Substitutions in a minibinder against an N-acetyltransferase domain-containing protein

The starting design is a 64-residue minibinder that sets two strands and two helices against its target, an N-acetyltransferase domain-containing protein from Nitrobacteraceae. All structures and binding changes here are computed, and none is measured in the lab.

Target sequence: MPSELHAPQSFQIGWCRDPDLADTISAMLLAIGDPAYISHAELQYGIADNLGRWADNREARTRQYVASMLSASPDNAEERRVATITINATIVGFALVEITRTNPANPFAILHDVVFSPSVQGLGLGNALFDWLAEQCRAEGVQRFFLESGVDNHRAHAFFKRQGFLQTSIVMMRDL

Starting binder sequence: SYTLKVNGIELSFRTEEDMERFQEVREELRQLMRELREADEEDAERIRARIRELFELQNELVEQ

Here is the predicted structure of the unmutated complex.
């Protein structure tokens, strides 16, 4: 077993929906300060006021969103999933995922958020997480994985391209 | 043995002292992770090194 030879930094990736995750996941999302993270989704959830500004009630909206992702999905057409990355059960990263089966002949996954703790920067956990997610999704018959990223979030764009994502569309908004 | 459930994962310990020490280290890790978010690059390297030491200590405390 190769991990036992080296691994003070041995990590595990798995699906988990423990409600006790809510405070940790919310804190990690709220620690994102850079407004470049803001995308269409943050606007829709009321977490941001515009592409340059987090909302005053960001914390409350973020906690509500996380609670929603941790709760049981009401049906199989839109299934919420939380993947965690842990070292000794400490959360060092997570992905908030939804699997959509409204067209059961062509289900797809949506990555809503992915966050890595700065404590584990440079350890290759991004590659490991996305390889794991791809394998899990493929095993369930899901062949496409979608995400949105803020237009100015260039570091994330580069990271997602390295994970095999292709830009397929642009989300546009008009205030009314 | 003594057990603790953390983030959906059940951990086992040989002694109650090891379990208590694990939890103390877990709190120190939380503090360091908060400090790391605001640290400049030089302090960040030092804090990451300390975090790795504490993960190693925790690994020694958990029963295999």

The binder sits mainly on two target loops. Around the first, its strand residues Val6, Ile9 and Leu11 gather on target Ala89, while its Phe22 and Gln58 rest against target Asn88. Binder Phe55 lies on the flanking target residues Ile87 and Thr90. At the second loop, binder Met33, Leu36, Arg48 and Ile51 surround target Ser119. Each round starts from the baseline, the best design so far, and every substitution is in the binder.

1. Problem: Predict the direction in which Arg48Tyr shifts affinity for the target. Solution: Downward; predicted affinity drops. In helix 2, Arg48 hydrogen-bonds to the backbone of target Pro118 and leans on Ser119. With tyrosine, the binder cannot be placed reliably. A rigid ring probably cannot reach the backbone as the long, flexible arginine does. The starting design remains the baseline.

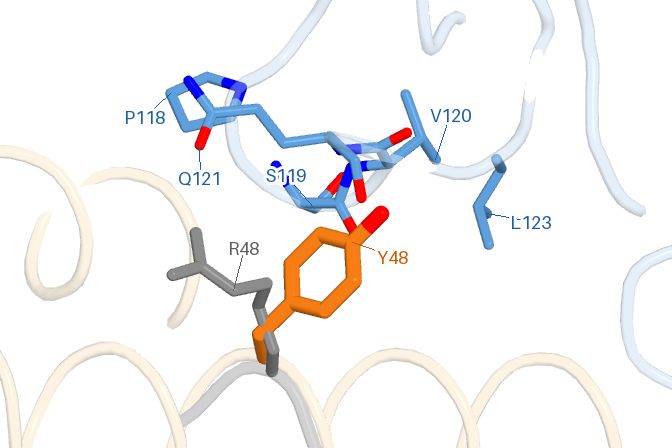
Arg48Tyr is overlaid on the earlier pose near target Pro118 and Ser119, with the old side chain gray, the new one orange and target residues blue. In every panel, a dashed line is a polar contact in that particular model; only those that persist from model to model count as bonds in the text.

2. Problem: Is the effect of Val6Ile + Ile9Gln + Phe55His on affinity positive, negative, or null? Solution: Negative, by prediction. In the baseline, Val6 touches target Ala89, Ile9 touches Thr86 and Ala89, and Phe55 covers Ile87 and Thr90. The variant has no dependable docked arrangement. Making two hydrophobic contact residues more polar may be the cause, though the substitutions are not tested separately here. The set is dropped.

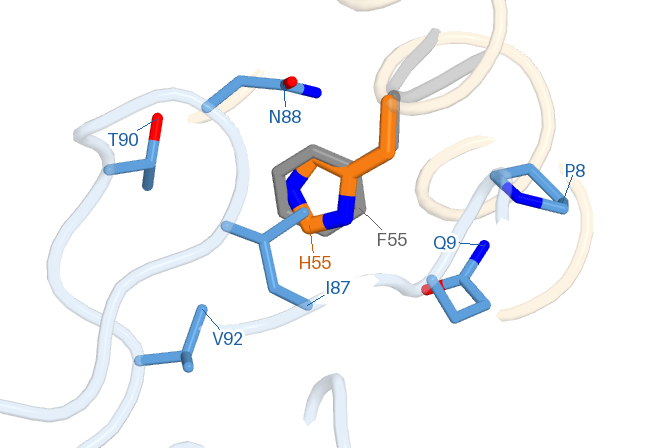
Phe55His is overlaid on the earlier pose near target Ile87, Asn88 and Thr90.

3. Problem: Does the Phe55Leu variant enhance binding to the target? Solution: No, it is predicted to reduce binding. From helix 2, Phe55 lays its ring on target Ile87 and Thr90 while its backbone hydrogen-bonds to Asn88. Leucine leaves the binder's position uncertain. It is still hydrophobic, so the likely loss is the ring's broad, flat surface. Phe55 stays.

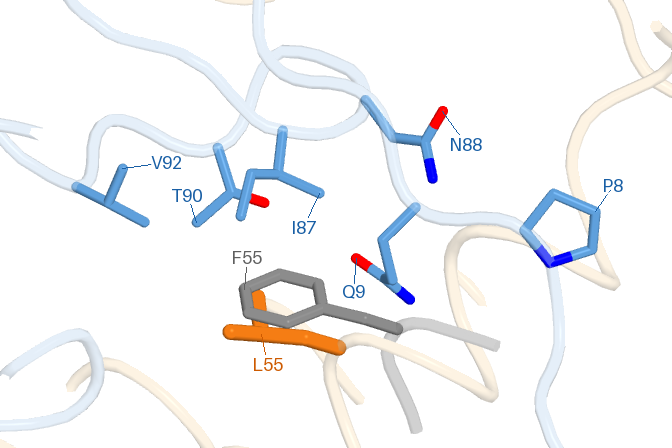
Phe55Leu is shown with target Ile87, Asn88, Thr90 and Val92.

4. Problem: Predict the direction in which Phe55Met shifts affinity. Solution: Downward; affinity is expected to fall. No trustworthy complex emerges to show whether methionine reaches target Ile87 and Thr90. A flexible nonpolar chain apparently cannot replace the ring either, and the baseline is unchanged.

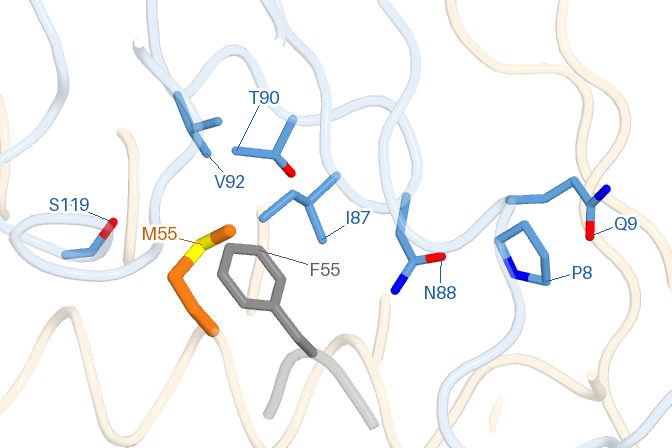
Phe55Met is shown with target Ile87, Thr90, Val92 and Ser119.

5. Problem: Is the effect of Val6Ile on affinity positive, negative, or null? Solution: Positive; computed affinity rises. In strand 1, isoleucine rests on target Ala89 as valine does, and binder Met33 gains a contact with target Thr90. The extra carbon may fill space beside the small alanine and subtly adjust how the binder sits. Ile6 enters the baseline, and its result suggests that the loss in round 2 comes from the accompanying substitutions.

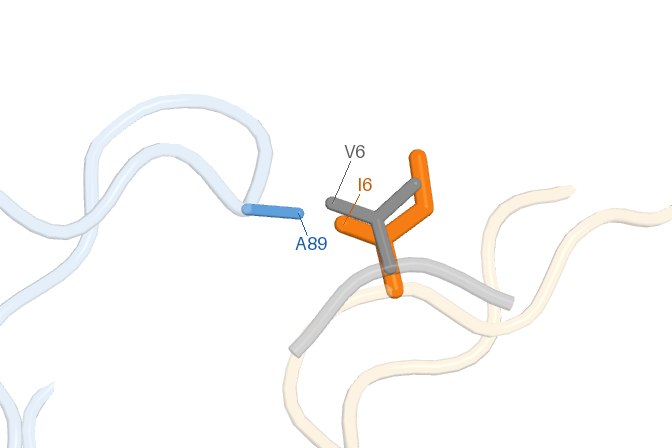
Val6Ile is shown beside target Ala89.

6. Problem: Does the Ile9Val + Leu11Arg + Arg52Tyr variant enhance binding? Solution: No, it greatly reduces predicted binding. In the baseline, Ile9 and Leu11 of strand 2 help enclose target Ala89, while Arg52 of helix 2 only grazes target Gln9. The variant finds no convincing position. Shortening one strand residue and charging the other could spoil that nonpolar enclosure, but the tyrosine may also contribute. None is kept.

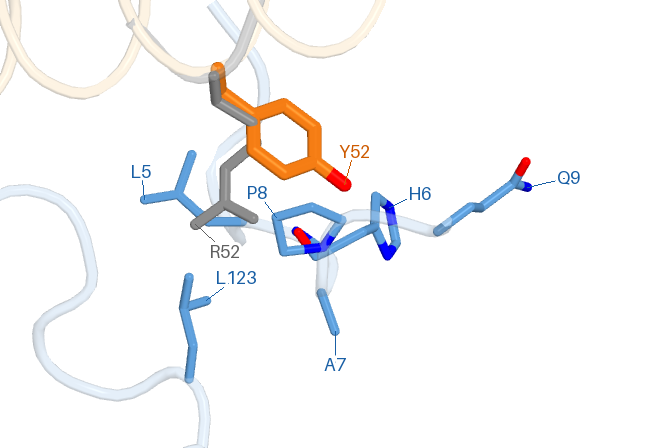
Arg52Tyr is shown with target Ala7, Gln9 and Leu123.

7. Problem: Predict the direction in which Lys5Arg + Arg52Phe + Val62Ile shifts affinity. Solution: Upward; predicted affinity rises sharply. Where Arg52 merely brushes target Gln9, Phe52 settles onto target Val120 and Leu123, nonpolar side chains that suit its ring. Near the binder's C-terminus, Ile62 reaches target Asn88, whereas the shorter valine has no lasting contact. Position 5, in strand 1, has no stable target partner before or after. The added packing plausibly explains the gain, though this round alone cannot divide the credit. All three join the baseline.

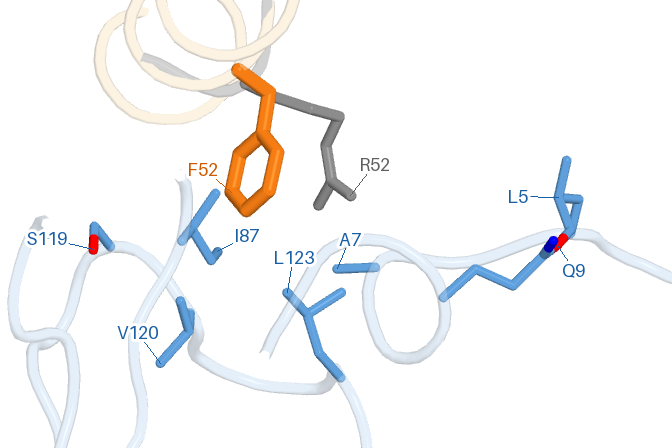
Arg52Phe is shown with target Gln9, Val120 and Leu123.

8. Problem: Is the effect of Asn7Asp + Phe52Tyr + Gln58Asn on affinity positive, negative, or null? Solution: Strongly negative in the prediction. Asn7, in the turn between the strands, touches target Leu21 and Ile91 and hydrogen-bonds to the backbone of Ala89. The variant cannot be docked with confidence, so explanations are tentative. Aspartate lacks asparagine's side-chain hydrogen-bond donor and brings negative charge near target Asp18. Tyrosine adds a hydroxyl by the nonpolar Val120 and Leu123 patch, and binder Asn58 may fall short of target Asn88. The baseline stands.

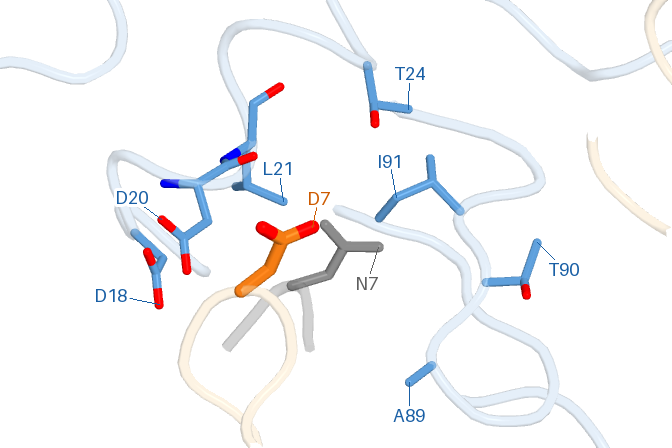
Asn7Asp is overlaid on the earlier pose near target Asp18, Leu21, Ala89 and Ile91.

9. Problem: Does the Phe52Arg variant enhance binding? Solution: No, modelled binding is much weaker. Restoring arginine gives up the packing on target Val120 and leaves only a glancing touch on Leu123. Binder Met33 picks up target Ser119, which does not compensate. This reversal isolates position 52 and supports the inference that covering the hydrophobic patch is an important part of the gain in round 7. Phe52 stays.

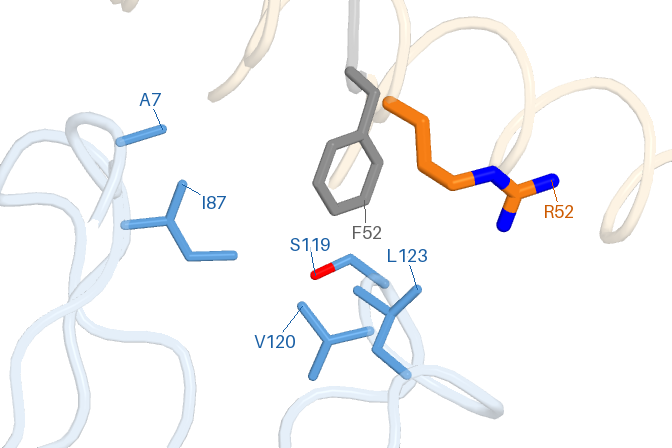
Phe52Arg is shown with target Ser119, Val120 and Leu123.

10. Problem: Predict the direction in which Gln58Arg shifts affinity. Solution: Downward; computed affinity drops steeply. Gln58, late in helix 2, lies against target Asn88, and the arginine variant has no reliable fit. Several binder side chains already converge on that asparagine, so a longer, charged one may be hard to accommodate. Gln58 is retained.

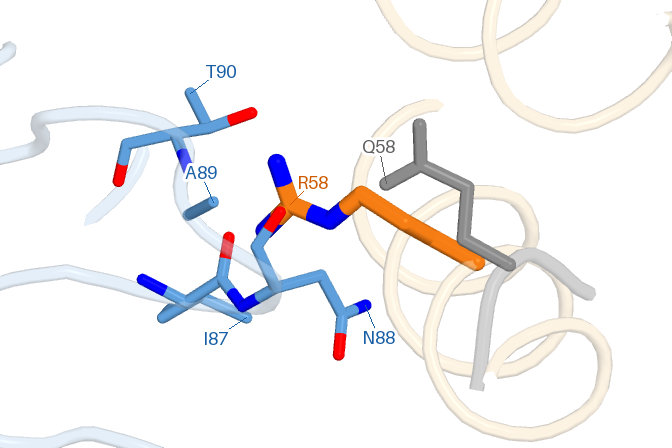
Gln58Arg is overlaid on the earlier pose near target Ile87, Asn88 and Ala89.

11. Problem: Is the effect of Leu11Arg + Arg48Lys + Phe52Gly on affinity positive, negative, or null? Solution: Negative, with a large predicted loss. Arg11 trades leucine's packing on target Ala89 for faint contact with Gln12 and Asn88. Lys48 only skims target Pro118, whereas the baseline's arginine touches Ser119 and hydrogen-bonds to Gln121 and the Pro118 backbone. Gly52 has no side chain to cover target Val120 and Leu123. The binder also shifts, parting its Asn7 from target Leu21, its Ile9 from Ala89 and its Ile62 from Asn88. Weakening several anchors together seems to disturb distant ones, and the variant is discarded.

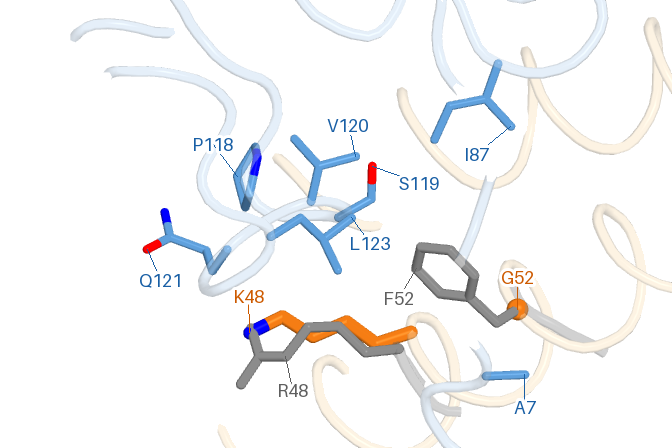
Phe52Gly + Arg48Lys is shown with target Pro118, Val120, Gln121 and Leu123.

12. Problem: Does the Leu36Phe + Phe52Met + Phe55Asn variant enhance binding? Solution: No, it is expected to bind far less well. Helix 2 loses the rings that cover target Val120, Leu123, Ile87 and Thr90, while helix 1 gains bulk where Leu36 meets target Pro118 and Ser119. The resulting placement is uncertain. Earlier rounds make the lost rings likely causes, but crowding at position 36 is also possible. Nothing is carried forward.

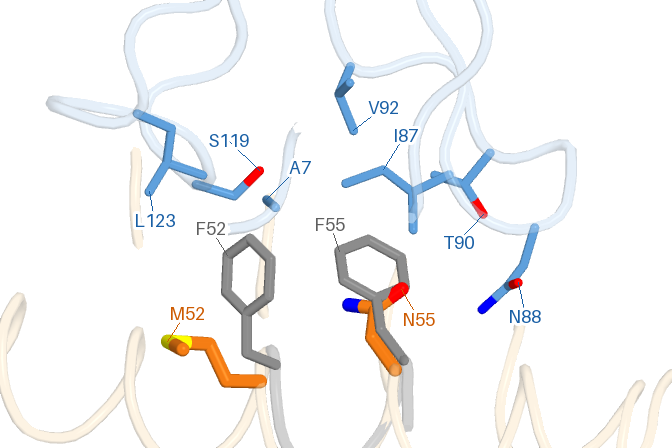
Phe52Met + Phe55Asn is overlaid on the earlier pose near target Ile87, Thr90 and Leu123.

13. Problem: Predict the direction in which Glu27Arg + Met33Arg + Gln58Met shifts affinity. Solution: Downward, by a wide predicted margin. In the baseline, Glu27 of helix 1 has no persistent target contact, Met33 rests on target Thr90, and Gln58 on Asn88. No credible complex is obtained. Burying a charge at position 33 or removing the amide at 58 could be costly, but neither effect is isolated. The baseline holds.

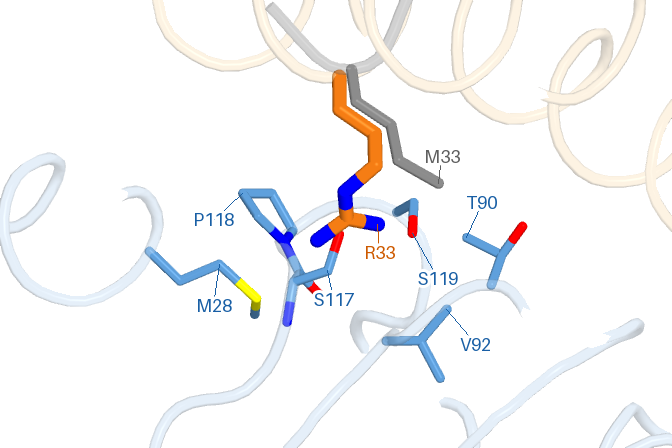
Met33Arg is overlaid on the earlier pose near target Thr90, Val92 and Ser119.

14. Problem: Is the effect of Arg5Ala on affinity positive, negative, or null? Solution: Strongly negative, as computed. Arg5 does not consistently touch the target, yet with alanine the binder lacks a well-defined position. The contacts do not explain this. Longer-range attraction to target Asp18 and Asp20, or alanine's weaker tendency to form strands, might matter. Arg5 stays.

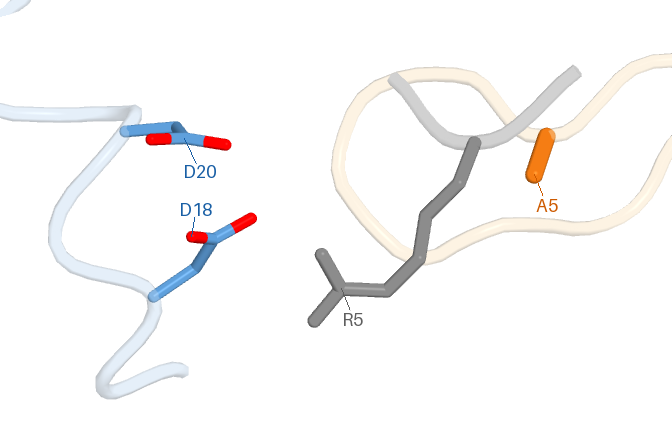
Arg5Ala is shown with target Asp18 and Asp20.

15. Problem: Does the Leu36Ile variant enhance binding? Solution: No, predicted binding is essentially unaltered. Both isomers sit against target Pro118 and Ser119. Binder Met33 exchanges target Thr90 for Ser119, and binder Phe55 adds target Gln9. The site seems to tolerate either branching pattern at this size, and the baseline keeps Leu36.

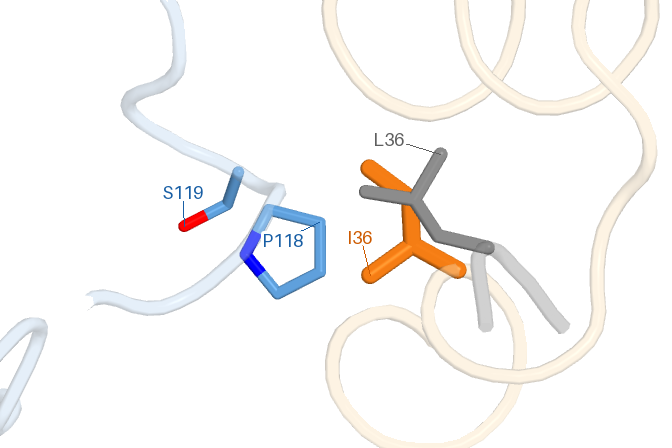
Leu36Ile is shown beside target Pro118 and Ser119.

16. Problem: Predict the direction in which Phe55Leu shifts the affinity of the current baseline. Solution: Downward; modelled affinity falls a long way. Unlike in round 3, the contacts can be read: Leu55 keeps the backbone hydrogen bond to target Asn88 and still touches Ile87, but loses Thr90. This suggests that spanning both sides of the loop takes the wider ring. Phe55 is kept.

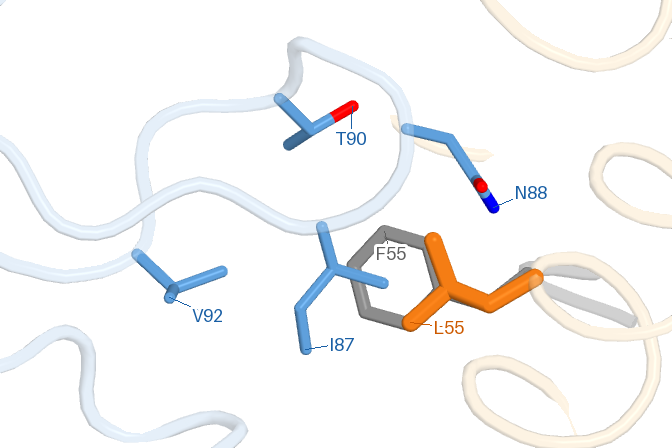
Phe55Leu is shown with target Ile87, Asn88 and Thr90.

17. Problem: Is the effect of Phe22Tyr + Val25Ala + Arg37Trp on affinity positive, negative, or null? Solution: Positive; predicted affinity rises. All three lie in helix 1. Arg37 makes only slight contact with target Ala31 in the baseline, whereas Trp37 spreads across Met28, Ala31, Val115 and Pro118, a nonpolar surface suited to a large ring. Tyr22 replaces phenylalanine's packing on target Asn88 with a hydrogen bond to its backbone, presumably through the hydroxyl. Position 25 has no regular target contact either way. Both aromatic substitutions may help, but their shares are unknown. All three are adopted.

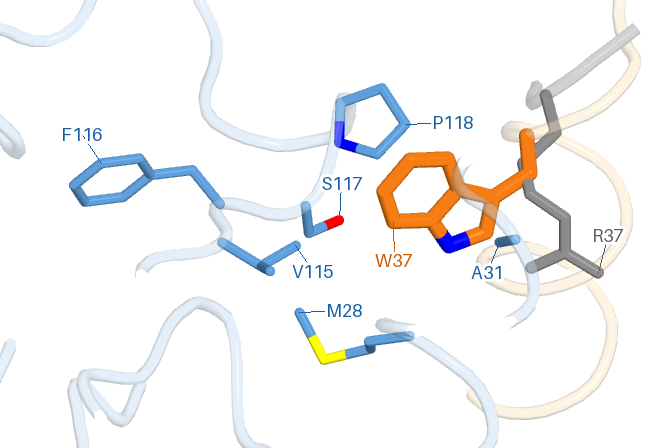
Arg37Trp is shown with target Met28, Ala31, Val115 and Pro118.

The best design overall carries Lys5Arg + Val6Ile + Phe22Tyr + Val25Ala + Arg37Trp + Arg52Phe + Val62Ile. It is predicted to bind far better than the starting design, with a confidently modelled interface.

Final binder sequence: SYTLRINGIELSFRTEEDMERYQEAREELRQLMRELWEADEEDAERIRARIFELFELQNELIEQ

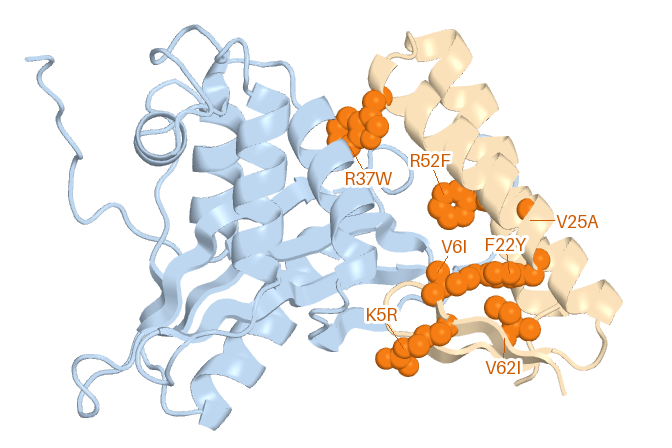
The final complex is shown with the target pale blue, the binder pale orange and the side chains that differ from the start as orange spheres.

Against this target, the predictions favor a binder that grips both loops and covers the hydrophobic patches beside them. Around target Ala89, that means nonpolar Ile6, Ile9 and Leu11, with Asn7 bonding to the target backbone and the Gly8 backbone bonding to target Asp18. Around target Asn88, it means Tyr22, Gln58, Ile62 and especially Phe55, whose ring bridges target Ile87 and Thr90. At target Pro118 and Ser119, the favored residues are a hydrogen-bonding Arg48, Ile51, and leucine or isoleucine at 36.

For the patches, the predictions favor aromatic rings over arginine: Phe52 on target Leu123 (with Gln9 replacing Val120 as its other partner in the final model) and, on evidence from a combined change, Trp37 on the surface around target Met28 and Val115. They argue against smaller side chains at 55, tyrosine at 48, arginine at 52 or 58, and alanine at 5. Charged residues at 7, 11 and 33 also look unfavorable, although those appear only alongside other substitutions.